Side-chain preferences of a nanobody against the ATP synthase epsilon chain

The target is the epsilon chain of ATP synthase from Planctomycetaceae. Its site is a surface of beta strands and adjoining loops, where hydrophobic side chains lie among polar ones.

Target sequence: MALGDSLRLTVVTPEKPVIDQVVRSVQFPLADGMTGVLPGRAPLIGRLGYDELVFIDDSGESRYFVDGGFVQIAQNVVTILTSSCRPVSSLTRDEASKVLDAALARKATSDNEVSQRQKDQNRARRMLALADQ

Starting nanobody sequence: EVQLVESGGGVVQPGGSLRLSCAASGFTISISLMYWYRQAAGIERELIASISPVGTTTYVDSVKGRFTISRDNSENTMYLQMNSLRAEDTGLYYCARISPDDLDYDDMLPYWGQGTLVTVSS

Predicted structure:
Amino acid sequence: MALGDSLRLTVVTPEKPVIDQVVRSVQFPLADGMTGVLPGRAPLIGRLGYDELVFIDDSGESRYFVDGGFVQIAQNVVTILTSSCRPVSSLTRDEASKVLDAALARKATSDNEVSQRQKDQNRARRMLALADQ
Amino acid sequence: EVQLVESGGGVVQPGGSLRLSCAASGFTISISLMYWYRQAAGIERELIASISPVGTTTYVDSVKGRFTISRDNSENTMYLQMNSLRAEDTGLYYCARISPDDLDYDDMLPYWGQGTLVTVSS
Repeated sequence: MALGDSLRLTVVTPEKPVIDQVVRSVQFPLADGMTGVLPGRAPLIGRLGYDELVFIDDSGESRYFVDGGFVQIAQNVVTILTSSCRPVSSLTRDEASKVLDAALARKATSDNEVSQRQKDQNRARRMLALADQ
Repeated sequence: EVQLVESGGGVVQPGGSLRLSCAASGFTISISLMYWYRQAAGIERELIASISPVGTTTYVDSVKGRFTISRDNSENTMYLQMNSLRAEDTGLYYCARISPDDLDYDDMLPYWGQGTLVTVSS
């Protein structure tokens, strides 16, 4: 199948690059939902959410959980900066449940604190759902 | 304290060359997305080039083939080699960064230097 150009996906955490490879497509979470990218996508800089990073290469599909950050798309290069990038298979129900319990126990009284608590809850629920897969 | 210090600007004839430097302190450029922006009078800052942690570079079409972004991780310094300069390249040049160490800010680009002025005139 000829798609013209391919994408280069790079994912970097504070310690090291975690992913650096050529892919056919990538999907990642933005603030308003999952976004899919194929070669030729218009430039973008955006804030990365808390959900799956999914990419397809000649070997098939790979699935990681990303823990917020930033994404840049330019000239068929997708660069992701995140605090954590781990295989979805490494998520456990026990871990995700503890994170959710902590998020539900969080006290919030200001609009900013309520928004942050909701983000923490949403993050934890996504971790739990992915761990059950 | 995060600081970005631009230098190397000056006055140059059309067709000339300049090399700008961006000295970084308080963070590590090798794990950061690093950017060059420029600002002409009366216009918003324009992104012109980027370099990723793995060395992948991007350029806006108006500078592609004429400008080269690079870095020296051991000196924690980024560069912009500007060749075949044109009058429209005149402006104040800034460097900026996004770092995985610092992902919780609401501002994507909270740190800016003072800039270095490039003037292209005959």

Numbering is sequential along each chain, with no antibody scheme applied. Every structure and binding outcome here comes from computation rather than experiment. Each design places mutations in the template, the best nanobody so far, which is initially the starting sequence.

The first design changes threonine 57 to leucine, tyrosine 59 to lysine and leucine 103 to phenylalanine. In CDR2, Thr57 grazes target Gln75 and Tyr59 has no lasting contact; in CDR3, Leu103 rests on target Gly69, Phe70, Leu81 and Thr82. The predicted effect is strongly unfavorable for binding. No reliable complex emerges, possibly because the ring fits poorly where leucine sat.

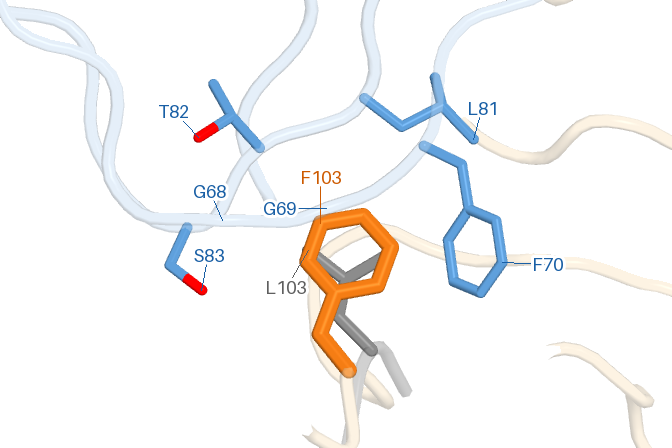
Leucine 103 to phenylalanine near target Gly69, Phe70 and Leu81, with the old side chain gray, the new one orange and target residues blue. Here and below, any dashes link polar atoms that lie close in one sampled model; the description keeps to bonds found in a majority of the models.

Within CDR3, the next design changes proline 100 to leucine, tyrosine 105 to glutamate and methionine 108 to proline. Pro100 touches target Thr13, Pro14 and Leu81, the Tyr105 backbone hydrogen-bonds to target Arg47, and Met108 has no stable partner. After these mutations, predicted affinity is higher, and this becomes the template. Leu100 meets target Pro14, Phe70, Leu81 and Thr82, Glu105 forms a salt bridge with target Lys119, and Pro108 stays unengaged. Target Leu81 also gains binder Pro53 while losing binder Ile98 and Leu103. Hydrophobic coverage and charge pairing may both contribute.

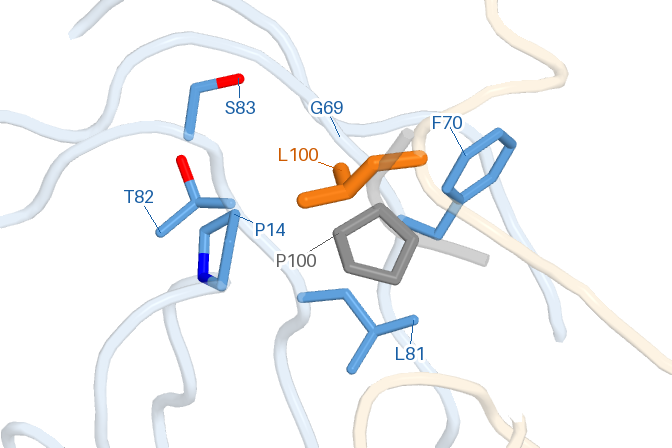
Proline 100 to leucine near target Pro14, Phe70, Leu81 and Thr82.

Serine 52 to arginine comes with leucine 100 to glutamine and leucine 109 to tyrosine. Ser52 brushes target Thr79, Leu100 covers the patch around target Leu81, and Leu109 lies against target Arg47 and Phe70. The mutant is classed as sharply affinity-reducing in the prediction. Its placement is uncertain, plausibly because polar groups replace two leucines facing a hydrophobic surface.

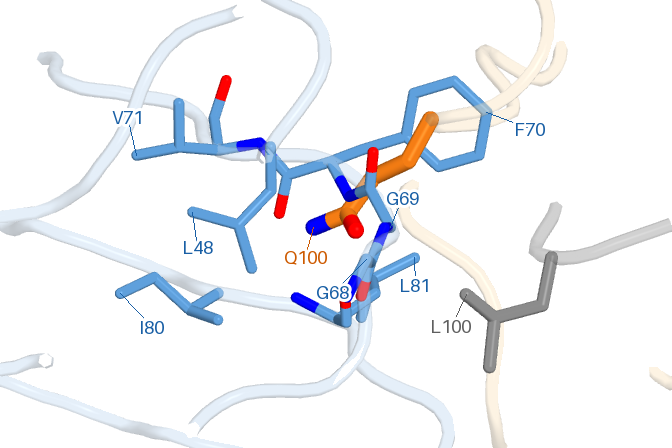
Leucine 100 to glutamine beside target Gly69, Phe70 and Leu81.

Another design changes serine 32 to valine, valine 54 to serine and leucine 103 to threonine. Ser32, in CDR1, skims target Leu81, Val54 contacts target Thr10 and Pro17, and Leu103 meets target Phe70. The computed verdict is highly detrimental. No dependable binding mode is found, perhaps because two separate nonpolar contacts pass to smaller hydroxyl-bearing residues.

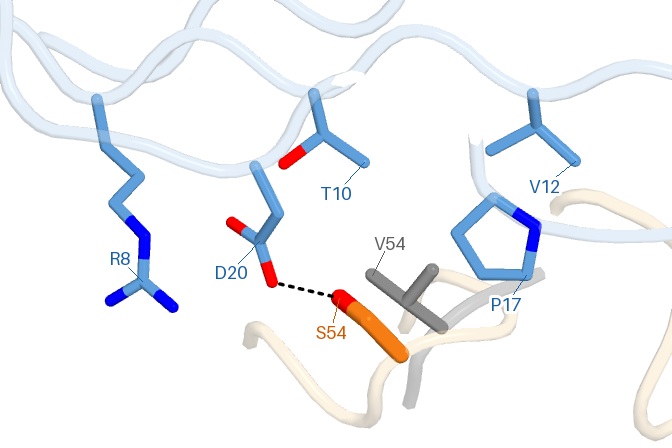
Valine 54 to serine near target Thr10, Val12 and Pro17.

Leucine 33 to tryptophan is paired with isoleucine 98 to leucine. Leu33 sits against target Gln72, Thr79 and Leu81, and Ile98 against target Ile45 and Phe70. If the binder takes on both, its engagement is expected to be severely impaired. The complex cannot be modelled with confidence. Tryptophan may be too bulky against the strands, although altered branching at 98 could also matter.

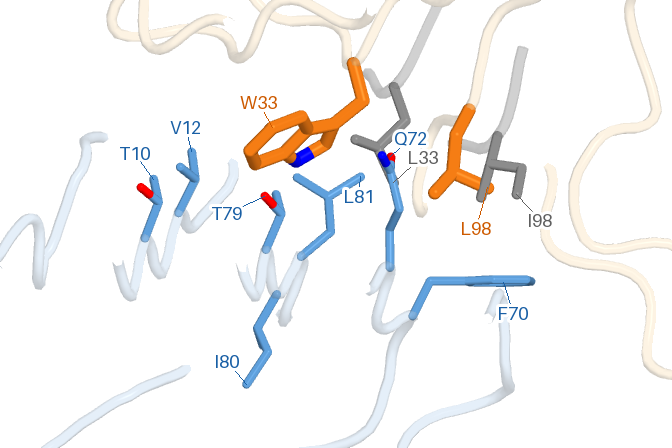
Leucine 33 to tryptophan and isoleucine 98 to leucine near target Phe70, Gln72, Thr79 and Leu81.

Leucine 100 to proline restores a starting residue, alongside proline 110 to methionine. Leu100 contacts target Pro14, Phe70, Leu81 and Thr82, whereas Pro110 has no regular partner. The modelled effect on binding is very unfavorable. No convincing arrangement results, which suggests that Leu100 matters, though Pro110 might also support the shape of CDR3.

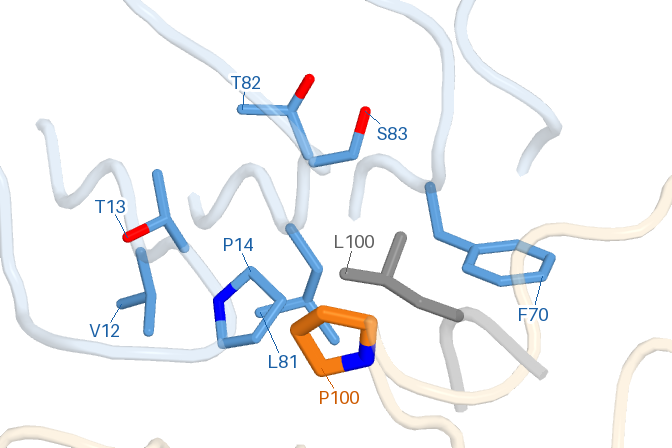
Leucine 100 to proline beside target Pro14, Phe70 and Leu81.

Serine 52 to asparagine accompanies aspartate 106 to glutamate. Ser52 only just reaches target Thr79, and Asp106 makes no persistent contact. With these mutations, computed affinity is higher, and both pass into the template. Asn52 lies against target Thr79 and hydrogen-bonds to it, while Glu106 grazes target Arg47. Binder Tyr35 loses its hydrogen bond to target Gln72. An amide that reaches the threonine is a plausible benefit, but neither mutation is tested alone.

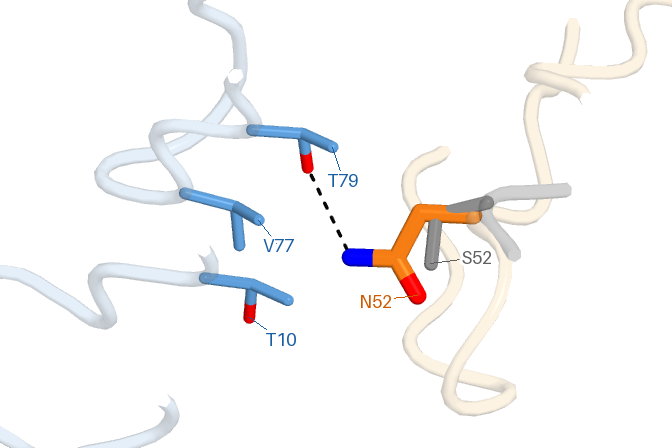
Serine 52 to asparagine near target Thr10, Val77 and Thr79.

The next pair is serine 50 to leucine and glutamate 105 to lysine. In this template, Ser50 hydrogen-bonds to target Gln72, and the Glu105 backbone to target Arg47. The changes are predicted to be essentially inconsequential, and the template is kept. Leu50 rests on Gln72, binder Tyr35 regains its bond there, and binder Pro108 reaches target Ile45. Lys105 retains the backbone bond, which may explain why reversing the charge is tolerated.

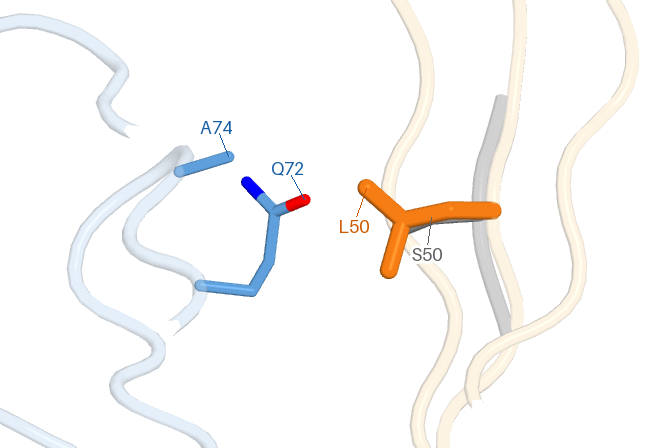
Serine 50 to leucine beside target Gln72 and Ala74.

Asparagine 52 to threonine joins isoleucine 98 to valine and proline 108 to glycine. Asn52 bonds to target Thr79, Ile98 touches target Ile45 and Phe70, and Pro108 now also meets Phe70. With all three, engagement is expected to be greatly impaired. Thr52 touches Thr79 without the bond, Val98 retains only Phe70, and Gly108 disengages. New contacts elsewhere, including a bond from binder Thr56 to target Arg8, apparently cannot compensate.

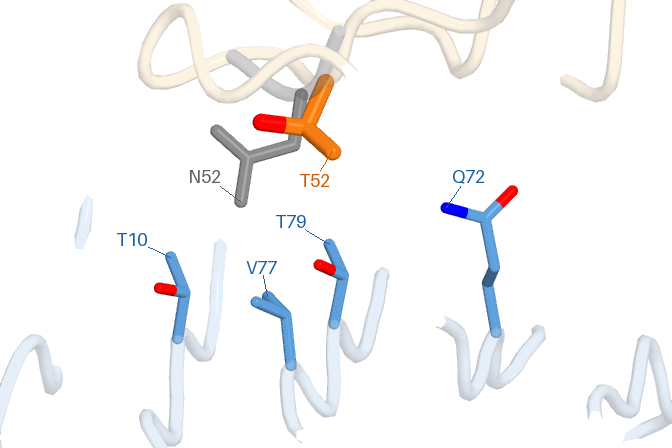
Asparagine 52 to threonine near target Thr10, Val77 and Thr79.

Leucine 33 to lysine is combined with serine 50 to glycine. Leu33 spans target Gln72, Thr79 and Leu81, and Ser50 bonds to the same glutamine. The predicted effect is heavily unfavorable for binding. The nanobody finds no clear orientation; burying a charge and removing a bonding hydroxyl are both possible causes.

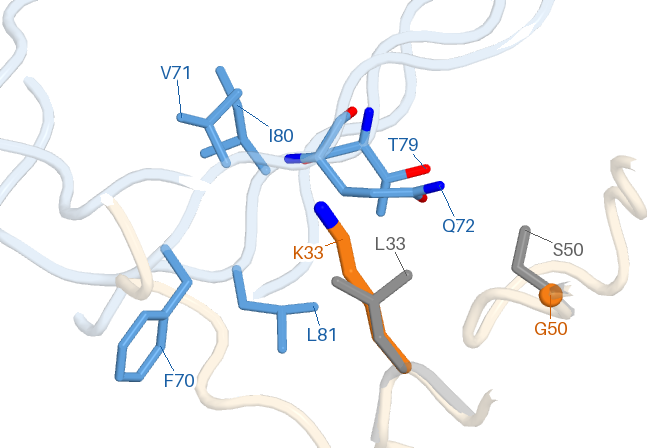
Leucine 33 to lysine and serine 50 to glycine near target Gln72, Thr79 and Leu81.

Asparagine 52 to tyrosine and isoleucine 98 to proline replace, respectively, the partner of target Thr79 and a residue covering target Ile45 and Phe70. After both, modelled affinity is far lower. No trustworthy complex is obtained. Tyrosine may crowd the space that asparagine fills, and proline may distort the base of CDR3.

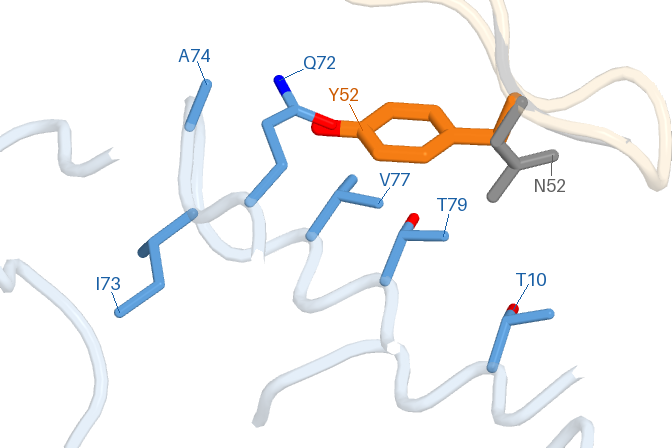
Asparagine 52 to tyrosine beside target Gln72, Val77 and Thr79.

A further design changes threonine 58 to valine, aspartate 102 to tryptophan and proline 108 to isoleucine. Thr58 contacts target Ala74, Gln75 and Val77, Asp102 skims target Arg47 and Phe70, and Pro108 rests on Phe70. The prediction classes this mutant as affinity-reducing. Val58 keeps its partners, Trp102 finds none, and Ile108 touches Arg47 and Phe70. Binder Leu103, however, loses target Arg47, Gly69 and Phe70, suggesting a costly shift in CDR3.

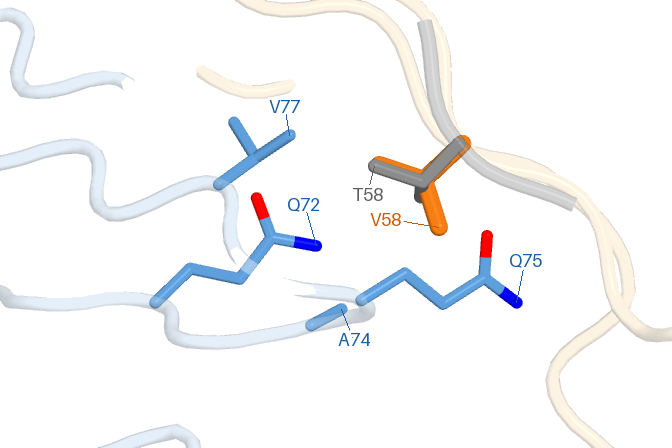
Threonine 58 to valine near target Ala74, Gln75 and Val77.

Tyrosine 59 to asparagine comes with serine 99 to tryptophan. The Tyr59 backbone bonds to target Gln75, while Ser99 lightly touches target Phe70 and Leu81. The computed verdict is detrimental. Asn59 preserves the bond, Trp99 lies on target Pro14 and Leu81, and other contacts appear, so the contacts do not explain the decline.

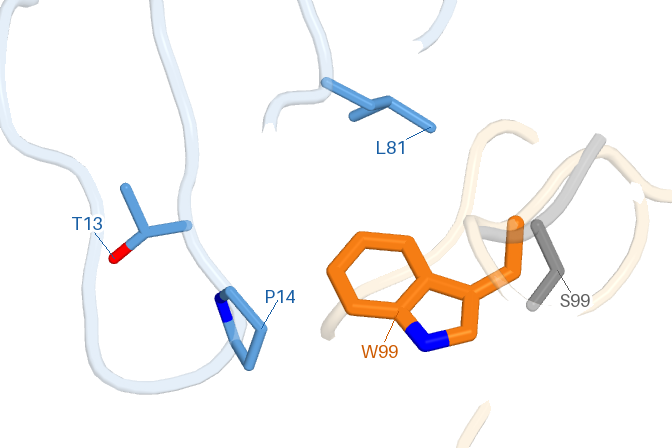
Serine 99 to tryptophan beside target Thr13, Pro14 and Leu81.

Proline 53 to isoleucine is paired with glutamate 105 to tyrosine. Pro53 sits on target Val12 and Leu81, and the Glu105 backbone bonds to target Arg47. If the binder adopts both, its engagement is predicted to be badly impaired. Tyr105 keeps the bond, but Ile53 retains only Val12. Binder Leu33 and Tyr35 lose target Gln72 and Ile45, respectively, so proline's compact ring may help seat the neighboring loop.

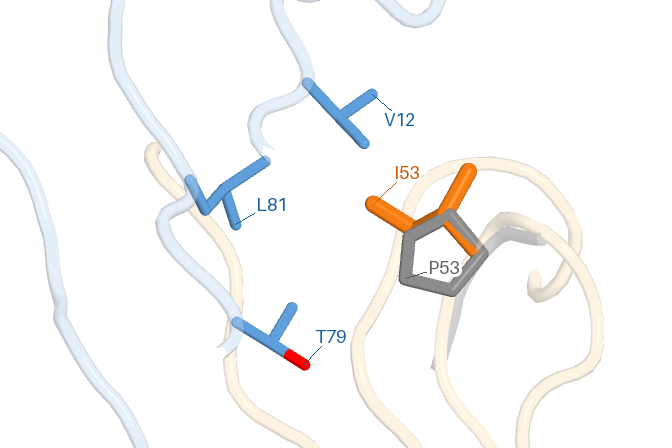
Proline 53 to isoleucine near target Val12, Thr79 and Leu81.

Tyrosine 35 to alanine accompanies leucine 100 to lysine. Tyr35 leans on target Ile45 and Gln72, and Leu100 on target Pro14, Leu81 and Thr82. The modelled effect is strongly unfavorable for binding. Ala35 has no lasting partner, Lys100 keeps only Pro14, and binder Leu33 and Pro108 lose target Leu81 and Phe70, respectively. Removing a ring and adding a charge probably undermine the hydrophobic center.

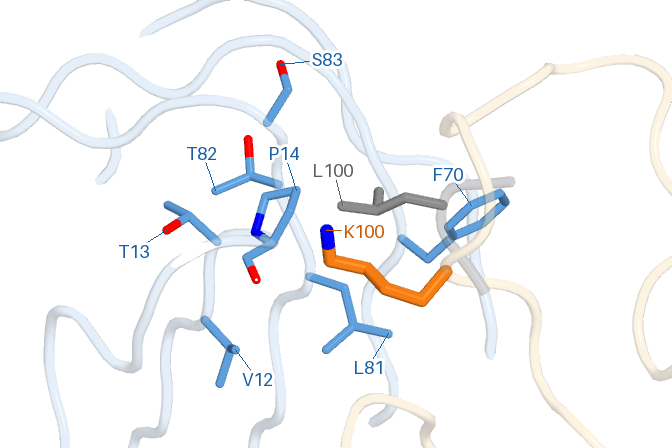
Leucine 100 to lysine beside target Pro14, Leu81 and Thr82.

Tyrosine 35 to methionine joins threonine 58 to aspartate and isoleucine 98 to glutamate. Tyr35 and Ile98 together cover target Ile45, Phe70 and Gln72, while Thr58 meets target Ala74, Gln75 and Val77. After these mutations, predicted affinity is much lower. No well-defined complex forms, conceivably because carboxylates are costly to strip of water against largely nonpolar partners.

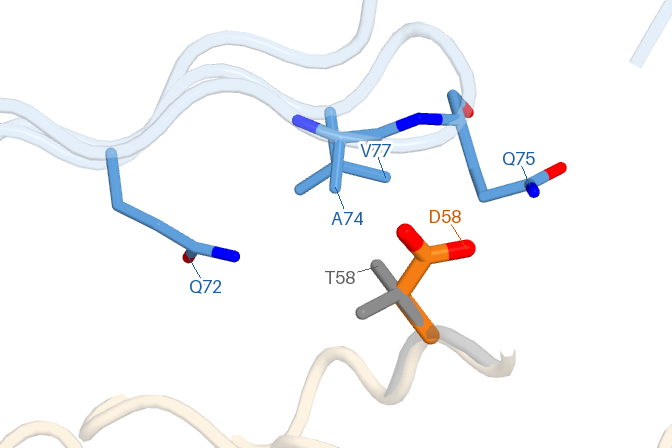
Threonine 58 to aspartate near target Ala74, Gln75 and Val77.

Valine 54 to tyrosine and threonine 56 to tryptophan both alter CDR2. Val54 touches target Thr10 and Pro17, and Thr56 touches target Val77. The mutant is computed to be strongly affinity-reducing. Tyr54 spreads over target Thr10, Val12, Pro17, Ile19 and Asp20 and hydrogen-bonds to the nearby backbone. Trp56 leaves Val77 to lie on target Arg8 and bond to Asp20. These broader contacts leave the outcome unexplained.

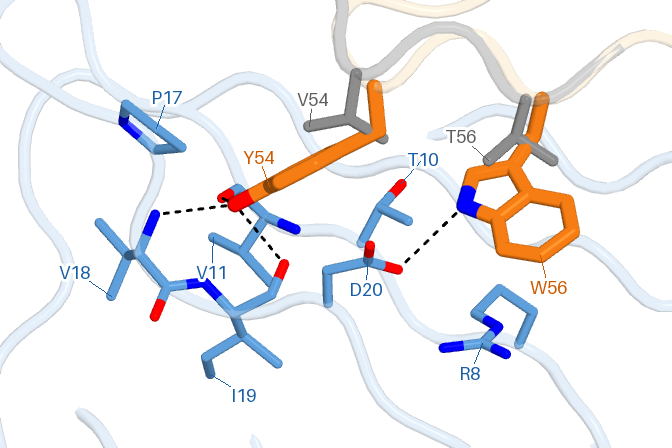
Valine 54 to tyrosine and threonine 56 to tryptophan near target Arg8, Thr10, Pro17 and Asp20.

The best design overall is the seventh, which carries serine 52 to asparagine, proline 100 to leucine, tyrosine 105 to glutamate, aspartate 106 to glutamate and methionine 108 to proline. It is predicted to bind far better than the start, and its interface is modelled with confidence.

Final nanobody sequence: EVQLVESGGGVVQPGGSLRLSCAASGFTISISLMYWYRQAAGIERELIASINPVGTTTYVDSVKGRFTISRDNSENTMYLQMNSLRAEDTGLYYCARISLDDLDEEDPLPYWGQGTLVTVSS

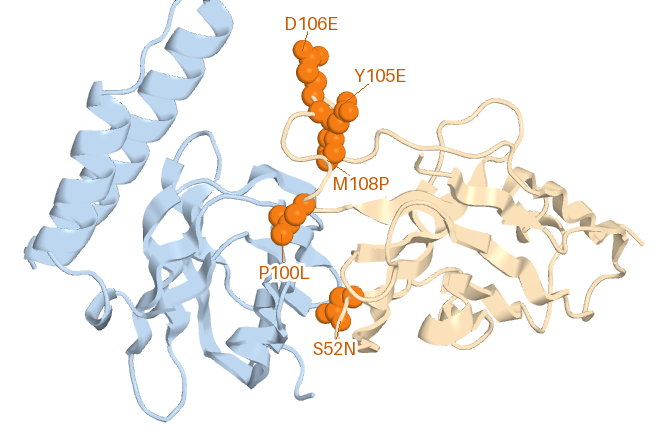
The final complex, with the target pale blue, the binder pale orange and side chains that differ from the start as orange spheres.

The predictions favor medium-sized hydrophobic side chains over the target's Pro14, Ile45, Phe70 and Leu81. Binder Leu33, Ile98, Leu100 and Leu103 supply these, supported by the rings of Tyr35, Pro53 and Pro108. Around this center, they favor compact binder residues: Asn52 bonding to target Thr79, Val54 against target Thr10 and Pro17, and Thr56 and Thr58 by target Val77. Binder positions 59 and 105 bond through their backbones, and leucine at 50 with lysine at 105 is tolerated.

The predictions disfavor designs that put charge at binder positions 33, 58, 98 or 100, large aromatic rings at 33, 52, 54, 56 or 103, or smaller side chains at 35 or 98. Because every design changes several residues, these preferences remain inferences. Together they favor close hydrophobic fit bordered by modest polar groups over added bulk, even when that bulk brings more contacts.